Side-chain substitutions in a minibinder directed at the CIDE-N domain of DNA fragmentation factor subunit alpha

The surface covered by the binder, on the CIDE-N domain of mouse DNA fragmentation factor subunit alpha, consisted mainly of an acidic loop and an adjoining helix with exposed hydrophobic side chains. The 90-residue minibinder lay across it with its first and third helices. All structures, and every judgement of how a substitution affected binding, came from computation rather than measurement.

Target sequence: PLKPCLLRRNHSRDQHGVAASSLEELRSKACELLAIDKSLTPITLVLAEDGTIVDDDDYFLCLPSNTKFVALACNEKWIY

Starting binder sequence: SEEELKEEILMIIRRIIPEIMEYLKRYIRENGSEVSEEDVIEFVERVIRFLSELIEELAGDEEMAEELKEFLRRLIRQVRERGLRILRRQ

Predicted complex (target, then binder):
């Protein structure tokens, strides 16, 4: 089942609504929507609320709908 | 079947984890500076023990129990990290 999520870049106020059933799908959609080059490095998804890296697909599926994620490209650091 | 039993236990765990996370967030928020990192770690360890015991009672064999405990440990790692990050930001 698809989970609705909110997605943004670091330093941006622009949030995008996306739906994904896995972290891989969410990462792929994040690259498309936020114009991140997939070939450079895998992106990191962190929770906007606390900065935790979400790297476990099963934990992702436990998160509520419309959880706010920040997509981090190579060498970016989450900014609260 | 064993696979059906395993899936039922997984679903129970998946439903409990967000409740645990919400409780931990509320606990930290309501108690502020009185909460230490050790308190968060102790809470998480109590949750691990409780759920591990439940898994032992419900699993059909030792191999299933170990798989489910590893699944639990992965989810709880993320809960613990979130709790500590929230605490450090207060």
């Amino acid at each position: 089942p698809l989970k609705p999520c909110l997605l943004r870049r670091n330093h941006s106020r622009d949030q995008h609504g996306v739906a994904a059933s896995s972290l891989e799908e969410l990462r792929s959609k994040a690259c498309e929507l936020l114009a991140i080059d997939k070939s450079l490095t895998p992106i990191t998804l962190v929770l906007a609320e606390d900065g935790t890296i979400v790297d476990d697909d099963d934990y992702f599926l436990c998160l509520p709908s419309n959880t706010k994620f920040v997509a981090l490209a190579c060498n970016e650091k989450w900014i609260y | 079947s064993e696979e059906e039993l395993k899936e039922e236990i997984l679903m129970i765990i998946r439903r409990i984890i967000p409740e645990i996370m919400e409780y931990l967030k509320r606990y930290i928020r309501e108690n502020g500076s009185e909460v230490s990192e050790e308190d968060v770690i102790e809470f998480v360890e109590r949750v691990i023990r409780f759920l591990s015991e439940l898994i032992e009672e419900l699993a059909g064999d030792e191999e299933m129990a170990e798989e489910l405990k590893e699944f639990l440990r992965r989810l709880i790692r993320q809960v613990r990290e979130r709790g500590l990050r929230i605490l450090r930001r207060q």

Each variant was compared with its parent, the best design up to that point. All substitutions were in the binder.

1. The predicted affinity of the arginine 74 to histidine variant, set against the parent, came out behind. On helix 3, Arg74 had formed salt bridges with target Asp56 and Asp58, whereas the shorter, largely neutral histidine reached only Asp56, through packing and a hydrogen bond. Binder Arg14 and Arg77 also lost salt bridges, suggesting poorer charge pairing across this acidic patch.

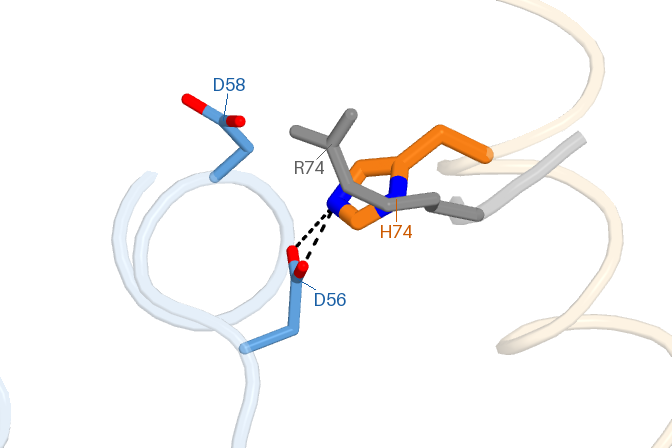
Arginine 74 to histidine, with the old side chain in gray, the new one in orange, and target Asp56 and Asp58 in blue. These views use one predicted model apiece and draw its polar contacts as dashes; a bond that most other predictions lack is treated as absent in the text.

2. For methionine 21 to isoleucine, leucine 75 to tyrosine and arginine 82 to leucine, the predicted outcome was a large loss of affinity. Met21 had only grazed target Tyr59, but Leu75 had rested against target Asp58, Tyr59 and Cys62, and Arg82 had paired with target Glu49 and Asp50. The variant could not be placed reliably, so crowding by tyrosine and loss of charge remained conjectures.

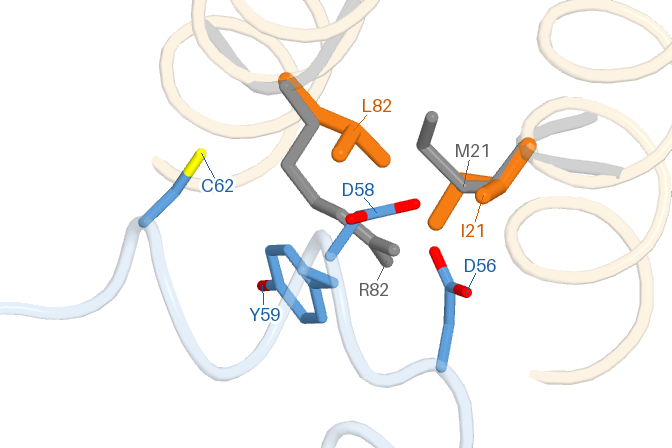
Arginine 82 to leucine and methionine 21 to isoleucine, with the old binder superimposed on the new pose and target Asp56, Asp58, Tyr59 and Cys62 drawn.

3. The expected effect of lysine 25 to isoleucine, alanine 65 to methionine and glutamine 78 to alanine was much weaker binding. The new side chains could supply neither the salt bridge from Lys25 to target Glu49 nor the hydrogen bond from Gln78 to the backbone of target Ile53; Ala65 had made no stable contact. No dependable model of the complex emerged, and the cost could not be apportioned.

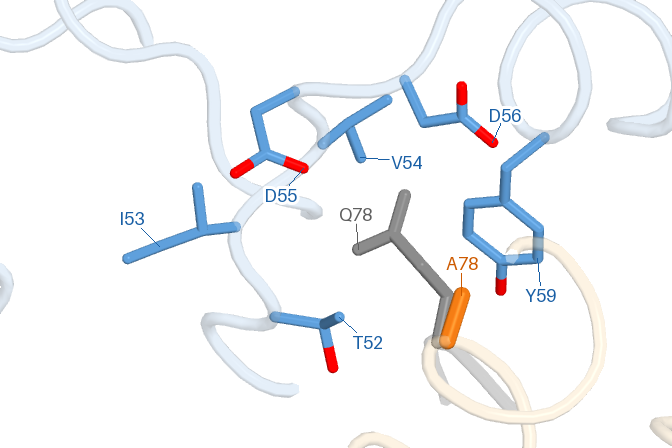
Glutamine 78 to alanine, with target Thr52 through Asp56 and Tyr59.

4. Methionine 21 to leucine, phenylalanine 50 to leucine and phenylalanine 71 to arginine were predicted to leave the binder holding the target more tightly. Phe71 had placed a nonpolar ring against target Asp58, whereas arginine formed a salt bridge there, as binder Arg74 gave up its own. Position 21 still only brushed target Tyr59, and position 50 stayed outside the interface. The new charge pair was a plausible cause, though it was not isolated, and all three substitutions were carried forward.

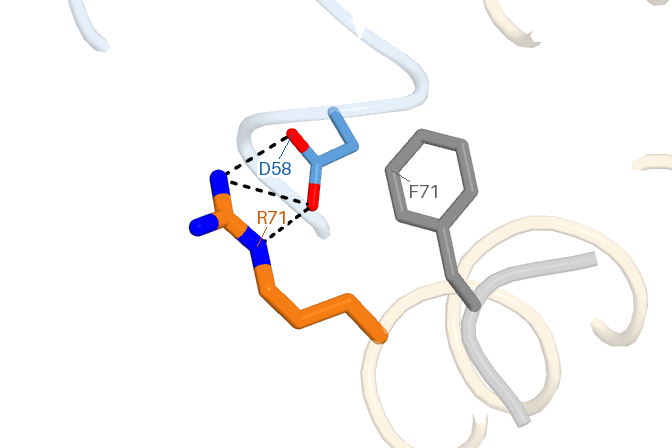
Phenylalanine 71 to arginine, with target Asp58.

5. Arginine 77 to asparagine with glutamate 81 to threonine was predicted to reduce binding. Asparagine, short and uncharged, lost the salt bridge to target Asp55, while position 81 remained in marginal contact with target Thr52. Binder Gln78 also lost hydrogen bonds to the backbone of target Asp55 and Asp56, so the hold on the loop may have loosened more widely.

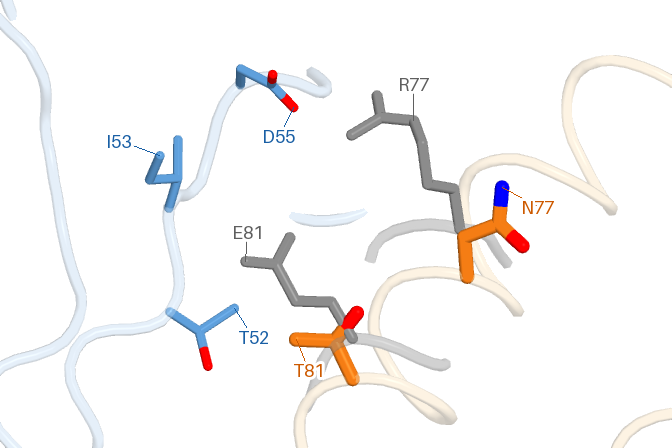
Arginine 77 to asparagine and glutamate 81 to threonine, with target Thr52, Ile53 and Asp55.

6. With arginine 14 to isoleucine, leucine 21 to alanine and glutamine 78 to arginine, computed affinity was diminished relative to the parent. Ile14 preserved packing against target Leu61 and Cys62 but could not pair with Asp58, and Ala21 fell short of target Tyr59. Arg78 formed a salt bridge with target Asp55 but lost the hydrogen bonds to the backbone of Asp55 and Asp56. This variant alone could not separate these effects.

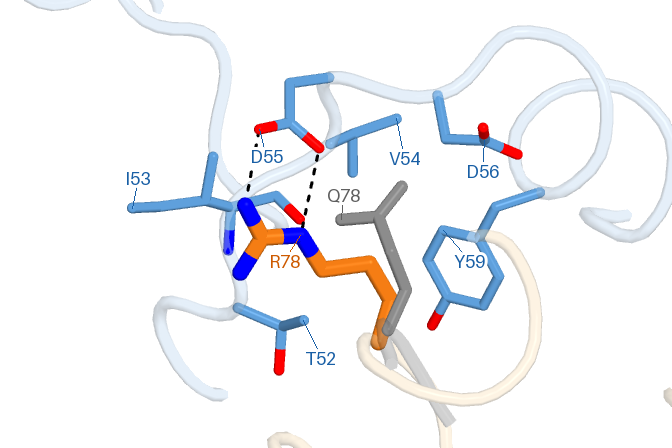
Glutamine 78 to arginine, with target Thr52 through Asp56 and Tyr59.

7. The variant combining arginine 71 to tyrosine and arginine 82 to lysine came out far behind the parent in modelled affinity. Tyr71 scarcely reached target Asp58, although binder Arg74 recovered its salt bridge there. Lys82 still paired with target Glu49 and Asp50 but lacked the hydrogen bond to Tyr59. The missing charge at position 71, the loss of arginine's broader hydrogen-bonding group at position 82, or both may have been responsible.

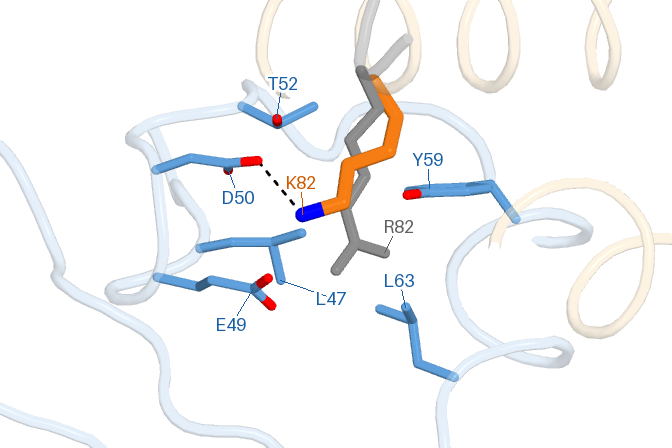
Arginine 82 to lysine, with target Leu47, Glu49, Asp50, Thr52 and Tyr59.

8. For leucine 75 to threonine, arginine 82 to methionine and arginine 89 to asparagine, the prediction was a large loss of affinity. Thr75 kept its packing and added a hydrogen bond to target Asp56. However, neutral Met82 gave up the salt bridges to target Glu49 and Asp50 and the hydrogen bond to Tyr59, and Asn89 no longer lay against target Tyr80. As in variants 2 and 7, a large loss accompanied replacement of Arg82, implicating it without isolating it.

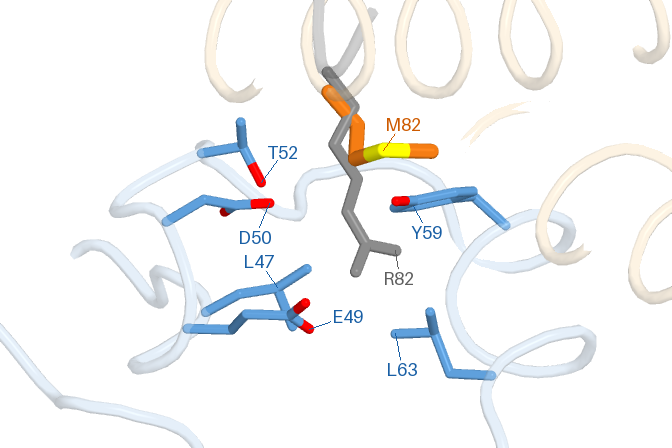
Arginine 82 to methionine, with target Leu47, Glu49, Asp50, Thr52 and Tyr59.

9. The expected effect of leucine 75 to isoleucine was stronger binding. In the parent, leucine had contacted target Asp58 and Tyr59; isoleucine touched both and also Cys62. Since the two side chains are equal in size, branching nearer the backbone presumably fitted the target helix better. This variant became the parent.

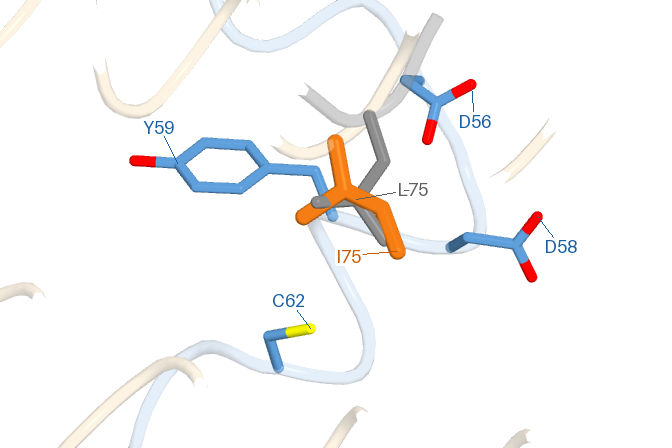
Leucine 75 to isoleucine, with target Asp56, Asp58, Tyr59 and Cys62.

10. Arginine 14 to isoleucine with arginine 49 to glutamate was predicted to leave the binder attached slightly more tightly. Position 14, on helix 1, lost its salt bridge to target Asp58 but stayed against Leu61 and Cys62, while binder Leu10 came into contact with target Asp58. Binder position 49, on helix 2, made no lasting contact in either form. The contacts did not clearly explain the small gain, and both substitutions were kept.

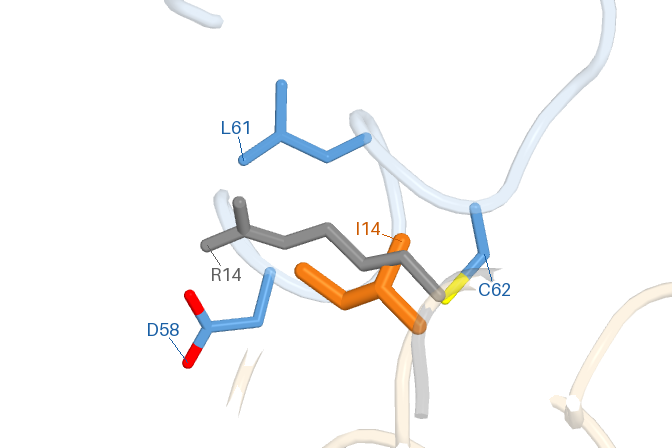
Arginine 14 to isoleucine, with target Asp58, Leu61 and Cys62.

11. Isoleucine 17 to phenylalanine with arginine 89 to tyrosine was predicted to reduce binding. The larger Phe17 still touched only target Cys62, whereas Tyr89 lost the contact arginine had made with target Tyr80. Binder Arg85 also lost its hydrogen bond to the backbone of target Gly51. Either ring may have fitted poorly.

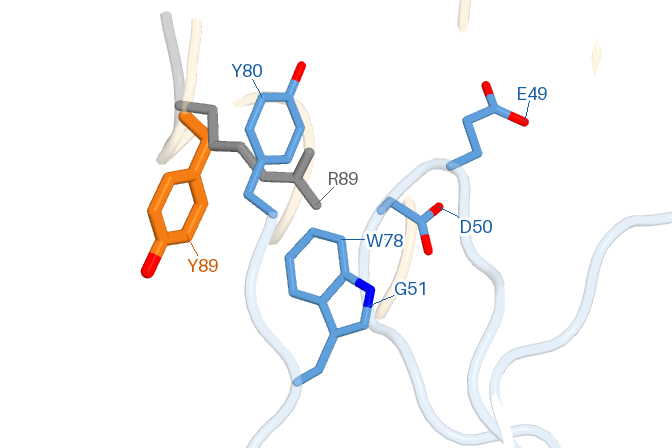
Arginine 89 to tyrosine, with target Glu49, Asp50, Gly51, Trp78 and Tyr80.

12. With glutamine 78 to arginine alone, modelled affinity was diminished. Glutamine had hydrogen-bonded to the backbone of target Ile53, Asp55 and Asp56; arginine kept only the first of these bonds and added a salt bridge to Asp55. An amide both donates and accepts hydrogen bonds, which apparently suited this loop better than a longer, charged side chain that only donates.

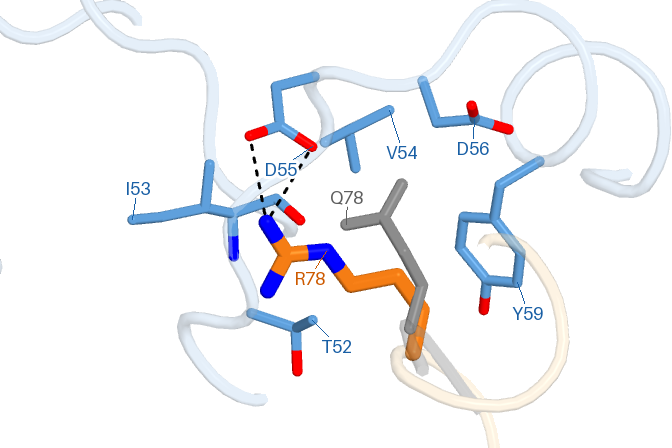
Glutamine 78 to arginine, with target Ile53, Val54, Asp55, Asp56 and Tyr59.

13. The variant joining glutamine 78 to arginine with arginine 89 to methionine came out behind the parent in predicted affinity. Met89 lay against target Asp50 as well as Tyr80, but Arg78 again traded two backbone hydrogen bonds for a salt bridge to target Asp55. Given variant 12, that trade probably contributed to the loss.

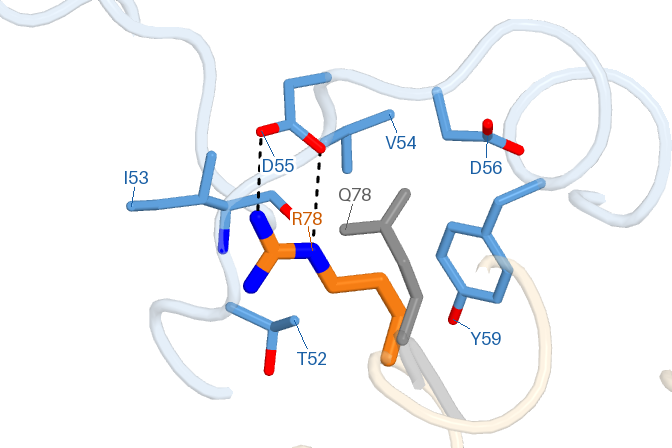
Glutamine 78 to arginine, shown with Thr52 through Asp56 and Tyr59 of the target.

14. For isoleucine 14 back to arginine, the predicted outcome was essentially no change in affinity, and the parent was retained. The salt bridge to target Asp58 returned, while binder Leu10 lost its contact there. Both side chains packed against target Leu61 and Cys62, suggesting that charge at this position added little.

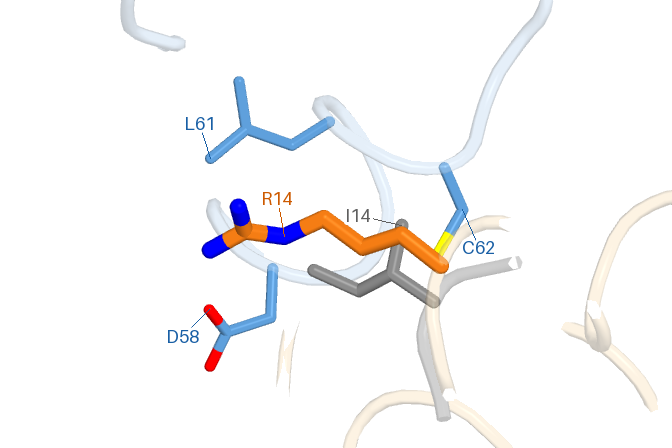
Isoleucine 14 to arginine, with target Asp58, Leu61 and Cys62.

The best design overall was variant 10, which carried Ile14, Leu21, Glu49, Leu50, Arg71 and Ile75. It was predicted to bind far better than the starting design, and its interface was modelled with confidence.

Final binder sequence: SEEELKEEILMIIIRIIPEILEYLKRYIRENGSEVSEEDVIEFVERVIELLSELIEELAGDEEMAEELKERLRRIIRQVRERGLRILRRQ

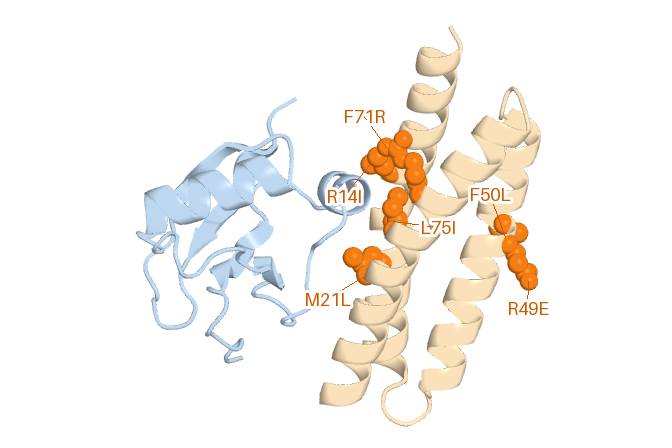
The whole final complex, with the target in pale blue, the binder in pale orange and the side chains that differ from the start as orange spheres.

The predictions favored an interface carried mainly by helix 3, with arginines facing the target's carboxylates: Arg71 at Asp58, Arg74 at Asp56, and Arg82 at Glu49 and Asp50. They also supported keeping binder Arg77 and Arg89, although among these arginines only Arg74 was replaced on its own. Position 75 did best with isoleucine against target Tyr59 and Cys62, and position 78 with glutamine bonded to the loop backbone. Helix 1 contributed Ile17 against target Cys62 and Lys25 beside target Glu49, and accepted either isoleucine or arginine at position 14. The predictions disfavored arginine at position 78, despite the acidic surroundings, as well as variants that removed the interface arginines of helix 3 or carried aromatic rings at positions 17, 71, 75 or 89, though those rings were assessed only alongside other substitutions.